User: The target is the YxeA family protein from Lactococcus.

Target sequence: MKKVLFGILTVGLMFGGYVWYKKYNGIHYYVQIKQEGEAGESRGIKGTRYKDYTYSLTGYDKKGKSQTLELIESRKLKQGAYLDVLYNKDRGVLRWVERSKSEIPKDALKYLES

Starting binder: MEELNRLMTRLIELAQYFQEVKAAGGDDAPAQLATIDMQLGLTAKKIEDYLKREGMHYLYEKFQEFKEFIIYELFHN

Predicted starting complex, target first:
């Protein structure tokens, strides 16, 4: 458990820190929640059982370019909500925040309302 | 190996995000933490499955130690 574990943790943290830094090279895609999530079940890292809801969405960036996104959430998302989804092609959806309609870029919003 | 690297990067990213949400607090933090914990669990399972599938038994055991460290850091504080 001792020196080998410490070496693995040190390398993992340093390497992960470098990759984490590069990871902010994501693209913002905007979505609107228009469908119910697909119910399922998953476990957390300690084995906690969660009911989950999977959303398959089409998001649009500030120029209107589309991207298929998958969100897996621990609770049902509010119908009609707008989300700002940070996406990286290698790692997928990184995180998201809810936005008001006025915060959505015009070229993305026209596709979300169509 | 590239797949393992991507999965490990994602796991560390999720752990850091968990700590950010925990530190920020806010009314939505419990739901956000639950979602991140789900993603931590899914990612850890993918790493375990990869290591088992590839026959990397030594790395599988070391990953279990690393996973316990992450659990301690996120849930003990």
């Amino acid at each position: 458990m001792k020196k080998v574990l410490f070496g693995i943790l040190t390398v993992g943290l340093m390497f992960g820190g470098y990759v984490w830094y590069k990871k902010y090279n994501g693209i913002h895609y905007y979505v609107q929640i228009k469908q119910e999530g697909e119910a399922g079940e998953s476990r957390g890292i300690k084995g906690t059982r969660y009911k989950d809801y999977t959303y398959s969405l089409t998001g649009y960036d500030k120029k209107g370019k589309s991207q298929t996104l998958e969100l897996i959430e621990s609770r049902k998302l509010k119908q009609g909500a707008y989300l700002d989804v940070l996406y990286n092609k290698d790692r997928g959806v990184l995180r998201w925040v809810e936005r008001s309609k006025s915060e959505i870029p015009k070229d993305a919003l026209k596709y979300l309302e169509s | 190996m590239e797949e393992l690297n991507r999965l490990m990067t994602r796991l560390i990213e999720l752990a850091q995000y968990f700590q950010e949400v925990k530190a920020a607090g806010g009314d939505d933090a419990p739901a956000q933490l639950a979602t991140i914990d789900m993603q931590l669990g899914l990612t850890a399972k993918k790493i375990e499955d990869y290591l088992k599938r590839e026959g990397m038994h030594y790395l599988y055991e070391k990953f279990q130690e690393f996973k316990e460290f992450i659990i301690y850091e996120l849930f003990h504080n």

Advisor: Every structure and binding outcome here is predicted, and none is measured.

User: What does p.Met38Ile do in the binder's second helix?

Advisor: Predicted binding is improved, and this design becomes the template. Met38 reaches the target's Tyr50, Asp52, Ile72, Glu73 and Ser74, whereas Ile38 sits against Ser42, Tyr50 and Ser74. A compact, branched side chain may fit here more snugly than flexible methionine.

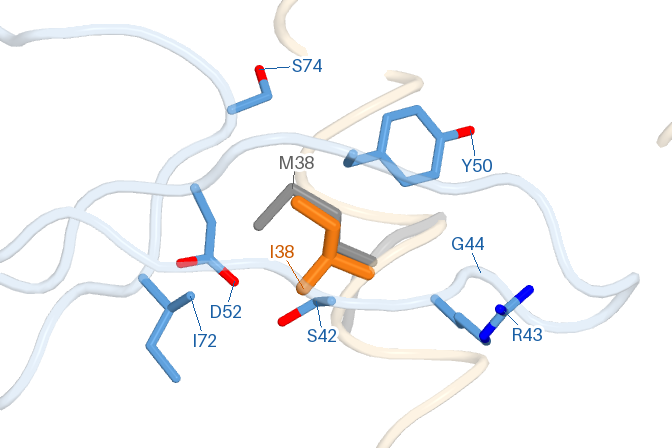
Close-up of p.Met38Ile, with the old side chain gray, the new one orange, and target residues including Ser42, Tyr50 and Ser74 blue. The close-ups each come from a single predicted structure, whose polar contacts are dashed; only those that persist from model to model count as bonds in the text.

User: And p.Asp28Ile with p.Ile70Tyr?

Advisor: The pair ranks worse and is dropped. In helix 2, Asp28 forms a salt bridge with target Arg75, which isoleucine cannot replace. In helix 3, Ile70 grazes target Ile45, while Tyr70 has no lasting contact. Binder Tyr72 gains contact with target Ile45 and Lys46, and binder Ile71 loses Lys46. The missing salt bridge is a plausible cause, but neither swap is tested alone.

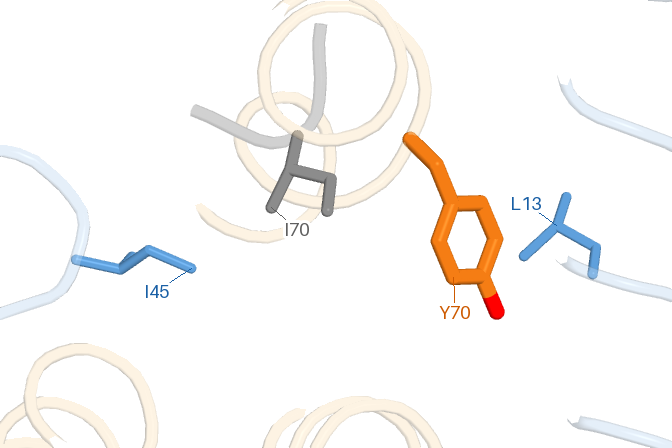
Close-up of p.Ile70Tyr with target Leu13 and Ile45.

User: What about p.Glu20Lys in helix 1?

Advisor: The binder is far less likely to bind, by the model, so the template stays. Glu20 pairs with target Arg95, but Lys20 finds no stable partner. Reversing the charge removes a salt bridge and probably adds repulsion.

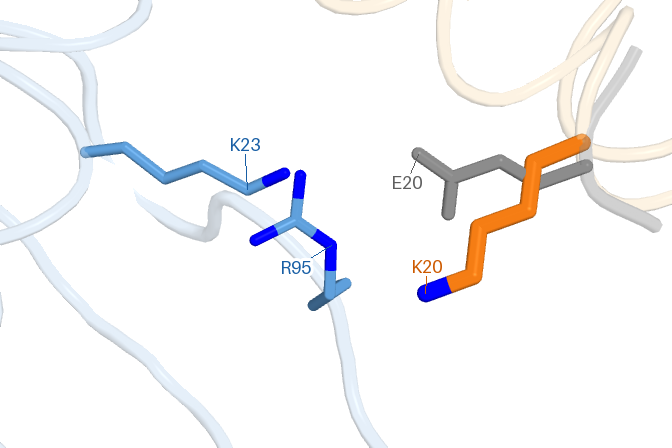
Close-up of p.Glu20Lys with target Lys23 and Arg95.

User: How do p.Met8Phe, p.Glu65Gly and p.Phe66Gln fare together?

Advisor: Predicted binding is essentially unchanged, and none is kept. Positions 8, in helix 1, and 65, in helix 3, have no firm hold on the target before or after. Phe66 rests on target Leu9, a contact Gln66 loses, and the binder shifts position. That hydrophobic contact appears dispensable.

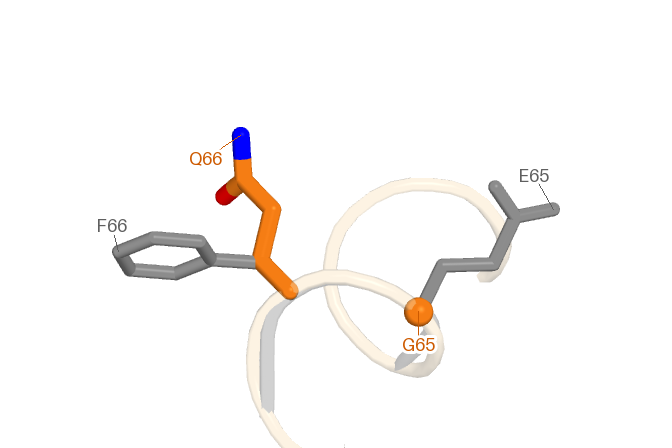
Close-up of p.Phe66Gln and p.Glu65Gly, with the old binder laid onto the new pose and no target residue near enough to draw.

User: And p.Phe66Tyr alone?

Advisor: It ranks about the same, so the template keeps Phe66. With a hydroxyl added to the ring, the contact with target Leu9 again disappears, supporting the idea that it contributes little.

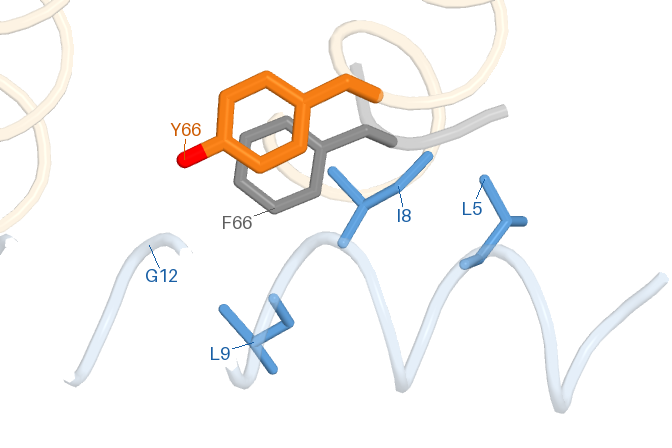
Close-up of p.Phe66Tyr with target Leu5, Ile8, Leu9 and Gly12.

User: What happens with p.Glu20Arg and p.Ala31Ile?

Advisor: The modelled interface deteriorates sharply, and both swaps are discarded. Arg20 loses the salt bridge to target Arg95. In helix 2, Ile31 preserves alanine's backbone hydrogen bond to target Ser74 and its contact with Arg75, although binder Thr35 no longer nestles against target Glu73. Given the lysine result, positive charge at position 20 is the likelier cause, but the bulkier Ile31 may contribute.

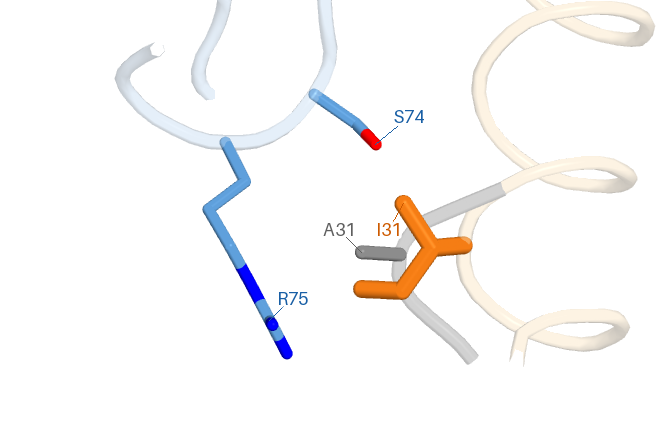
Close-up of p.Ala31Ile with target Ser74 and Arg75.

User: How about p.Met8Gln with p.Glu20Asp?

Advisor: Predicted binding is reduced, and the template stands. Neither residue at position 8 engages the target consistently. Asp20 retains the negative charge yet loses target Arg95, perhaps because it is one carbon shorter. Reach seems to matter alongside charge, though Gln8 could share the blame.

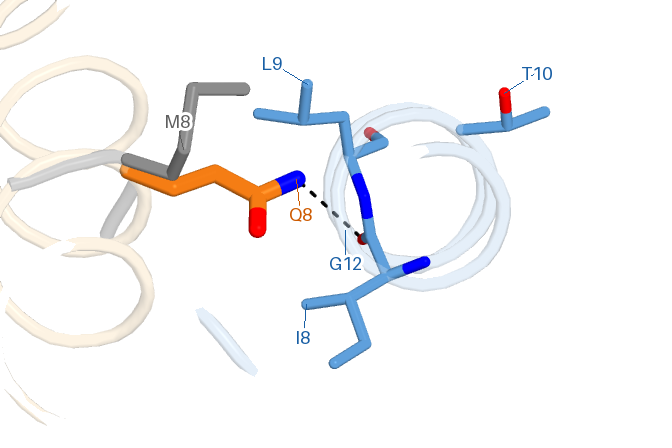
Close-up of p.Met8Gln with target Ile8, Leu9, Thr10 and Gly12.

User: What do p.Thr35His and p.Lys62Val do?

Advisor: They are expected to hurt badly and are not kept. Thr35, in helix 2, hydrogen-bonds to target Glu73 and Ser74, including the Ser74 backbone, while Lys62, in helix 3, has no regular partner on the target. The variant cannot be placed reliably, so its contacts are unknown. A histidine ring may be too large for threonine's polar niche, but that swap is not isolated.

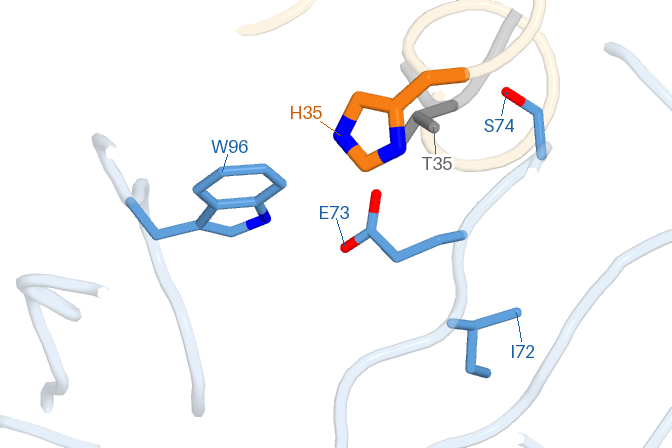
Close-up of p.Thr35His with target Ile72, Glu73, Ser74 and Trp96.

User: And p.Glu65Asp in helix 3?

Advisor: Predicted binding holds about level, and Glu65 stays. Glutamate makes no persistent contact, and aspartate only brushes target Lys2 and Phe6. This position seems peripheral.

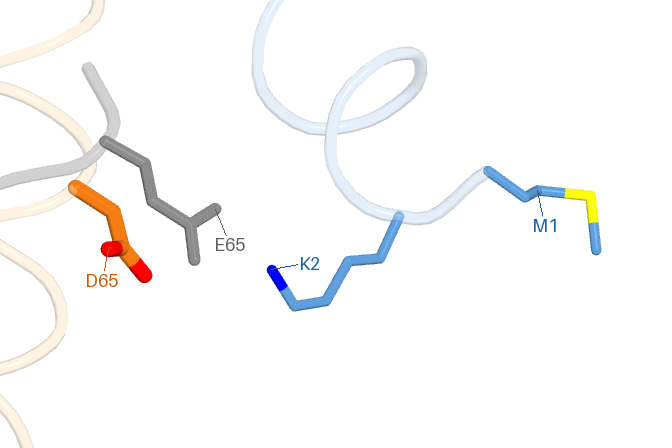
Close-up of p.Glu65Asp with target Met1 and Lys2.

User: What about p.Gly41Trp in helix 2?

Advisor: It ranks worse, so glycine remains. Gly41 skims target Arg43, Gly44 and Ile45. Tryptophan presses against those same residues, but binder Ala44 loses its contact with Ile45. The large ring may wedge the surfaces apart, costing more than it adds.

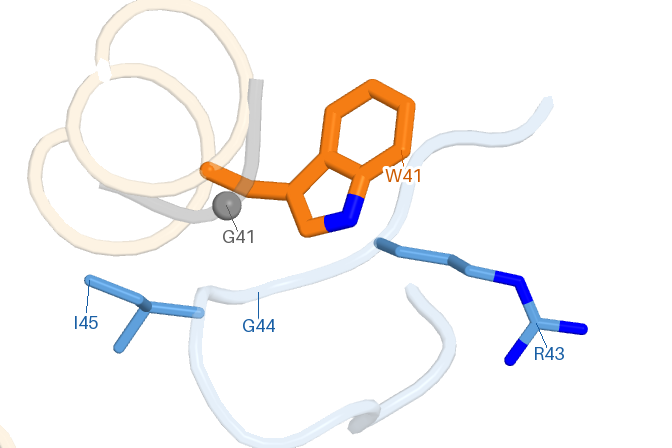
Close-up of p.Gly41Trp with target Arg43, Gly44 and Ile45.

User: How do p.Thr35Ser, p.Gln39Asn and p.Ile71Val turn out?

Advisor: The modelled interface improves, and all three enter the template. Ser35 keeps threonine's hydrogen bonds to target Glu73 and Ser74. Also in helix 2, Asn39 hydrogen-bonds to the backbone of target Ile72, which Gln39 only grazes in the preceding template. In helix 3, Val71 lies against target Ile45 and Lys46, as isoleucine does.

Elsewhere, binder Arg6 gains a salt bridge to target Asp90 and binder Leu42 meets target Ile72, while binder Ile38 loses target Ser42. Smaller side chains may let the binder settle better, but no single swap can take the credit.

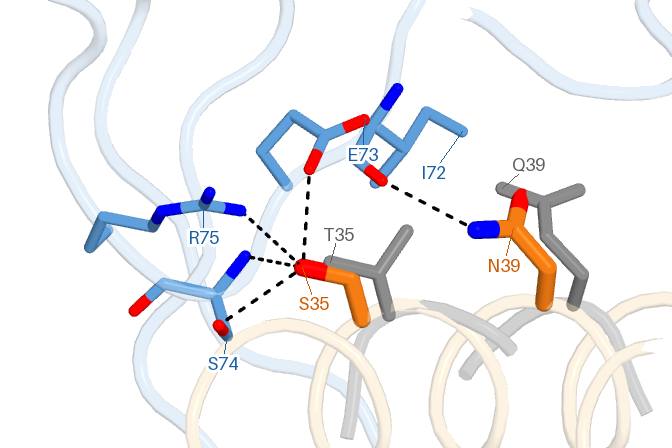
Close-up of p.Thr35Ser and p.Gln39Asn with target Ile72, Glu73, Ser74 and Arg75.

User: And p.Tyr17Gln, p.Ile38Met and p.Gly41His?

Advisor: This variant is much less likely to bind, by the model, and is set aside. In the template, Tyr17 of helix 1 leans on target Arg95, Ile38 meets Tyr50 and Ser74, and Gly41 skims Arg43 through Ile45. No dependable arrangement emerges for the variant. Losing the aromatic ring, restoring the less favored methionine and crowding position 41 could each contribute.

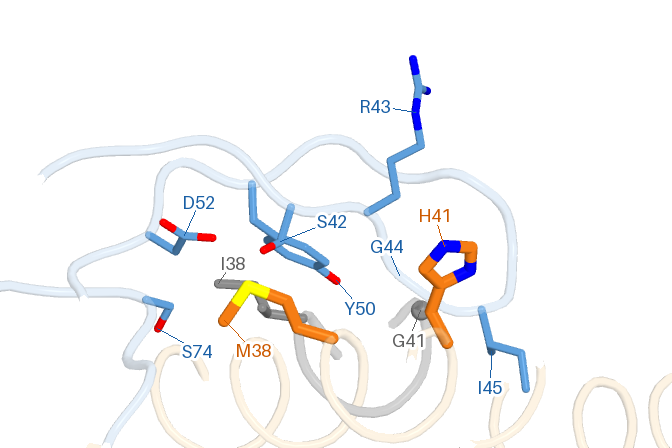
Close-up of p.Ile38Met and p.Gly41His with target residues including Arg43, Gly44, Ile45, Tyr50 and Ser74.

User: What comes of p.Leu4Lys with p.Arg6Lys in helix 1?

Advisor: The pair is expected to help, and both join the template. Position 4 has no sustained target contact either way, and Lys6 maintains arginine's close contact and salt bridge with target Asp90. Further along, binder Thr9 now meets target Tyr18, and binder Ile12 meets target Val19. Helix 1 may sit better against the target's helix, though the swapped residues' own contacts do not explain the gain.

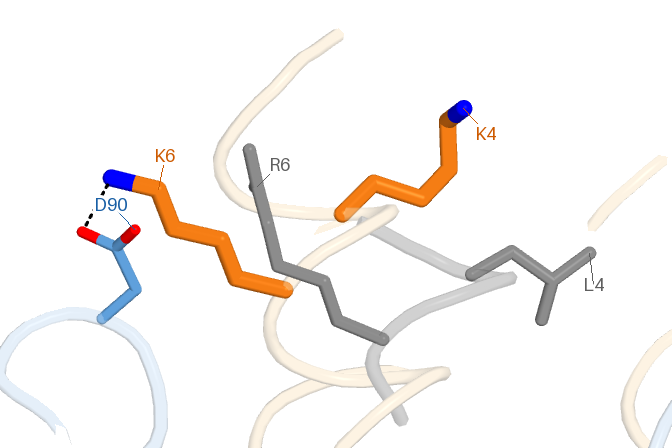
Close-up of p.Arg6Lys and p.Leu4Lys with target Asp90.

User: What about p.Glu13Leu with p.Leu40Lys?

Advisor: Predicted binding is greatly reduced, so neither carries forward. Glu13, in helix 1, forms a salt bridge with target Arg91, and Leu40, in helix 2, rests against target Ile45. The variant's placement is too uncertain to assign contacts. Leucine cannot pair with a charge and lysine is a poor match for a hydrophobic patch, so either swap could be responsible.

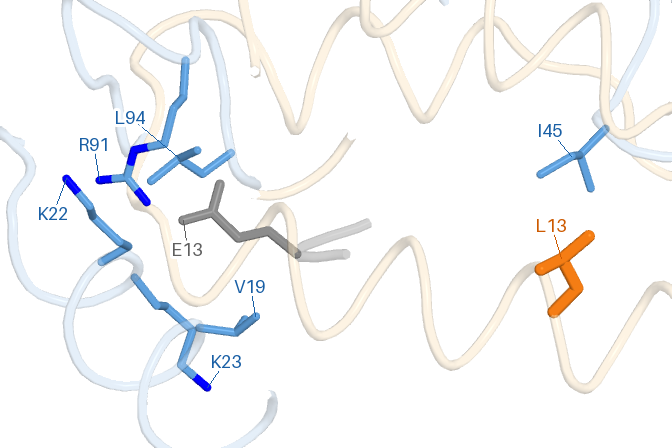
Close-up of p.Glu13Leu, with the variant laid onto the earlier design's pose and target residues including Lys22, Lys23 and Arg91.

User: And p.Val71Ile in helix 3?

Advisor: It ranks about equally, and Val71 stays. Both branched side chains contact target Ile45 and Lys46. This reversal suggests that the earlier three-swap gain owes little to valine.

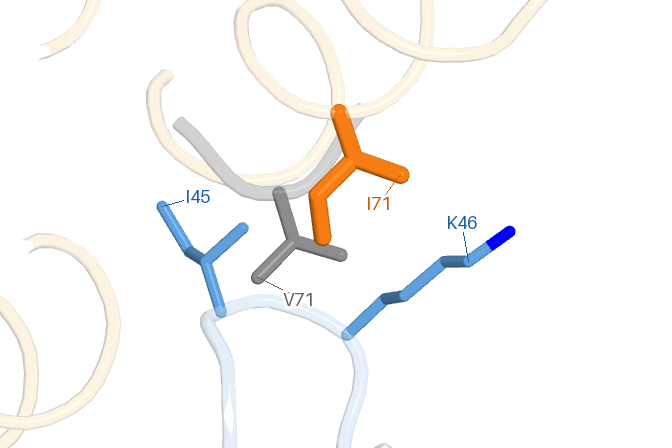
Close-up of p.Val71Ile with target Ile45 and Lys46.

User: How do p.Gln32Arg and p.Glu61Ser fare?

Advisor: Predicted binding is practically unchanged, and the template is retained. In helix 2, Gln32 brushes target Arg75, whereas Arg32 lies against Trp96 and hydrogen-bonds to its backbone. Position 61, in helix 3, stays unengaged. Binder Thr9 gains target Tyr21, but binder Ile12 loses target Val19, so gains and losses may cancel.

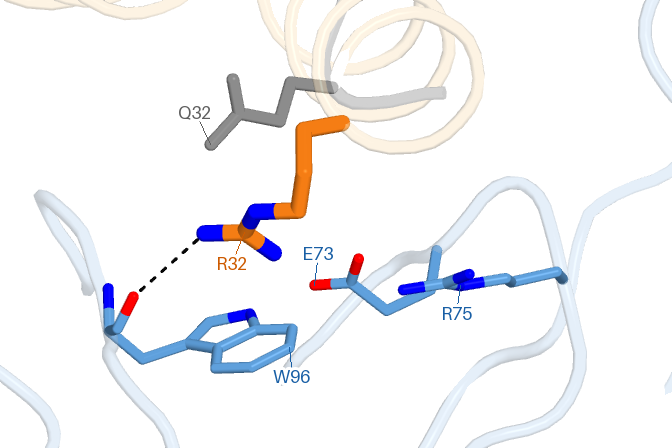
Close-up of p.Gln32Arg with target Glu73, Arg75 and Trp96.

User: Which design is best overall, and what does this target want?

Advisor: The best carries p.Leu4Lys, p.Arg6Lys, p.Thr35Ser, p.Ile38Met's reverse in the form of Ile38, p.Gln39Asn and p.Ile71Val. It ranks far better than the start, with a confidently predicted interface.

Final binder: MEEKNKLMTRLIELAQYFQEVKAAGGDDAPAQLASIDINLGLTAKKIEDYLKREGMHYLYEKFQEFKEFIVYELFHN

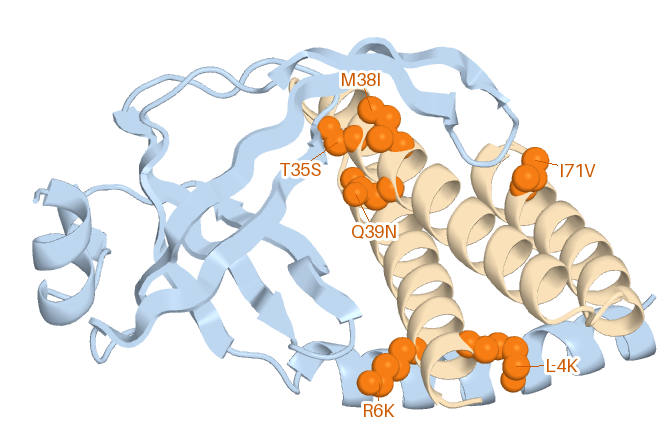
The whole final complex, with the target pale blue, the binder pale orange and side chains that differ from the start as orange spheres.

The predictions favor complementary charges: binder Glu20 for target Arg95 and Lys23, Glu13 for Arg91, Asp28 for Arg75, and Lys6 for Asp90. The evidence is firmest at position 20, since the others change only in combination. Binder Tyr17 also supplies an aromatic face to target Arg95.

Along helix 2, they favor compact side chains: hydroxyl-bearing Ser35 for target Glu73 and Ser74, branched Ile38 against Tyr50, and the amide of Asn39 for the Ile72 backbone. Binder Asp37 and Arg10 add hydrogen bonds to the target's backbone, though neither is varied. Around target Ile45, the favored surface is largely hydrophobic, with binder Leu40, Ala44, Phe75 and either valine or isoleucine at 71.

The predictions argue against positive charge at binder position 20 and bulk at 41. More tentatively, they disfavor a shorter acid at 20, a ring at 35, charge at 40, and removing the acids at 13 or 28.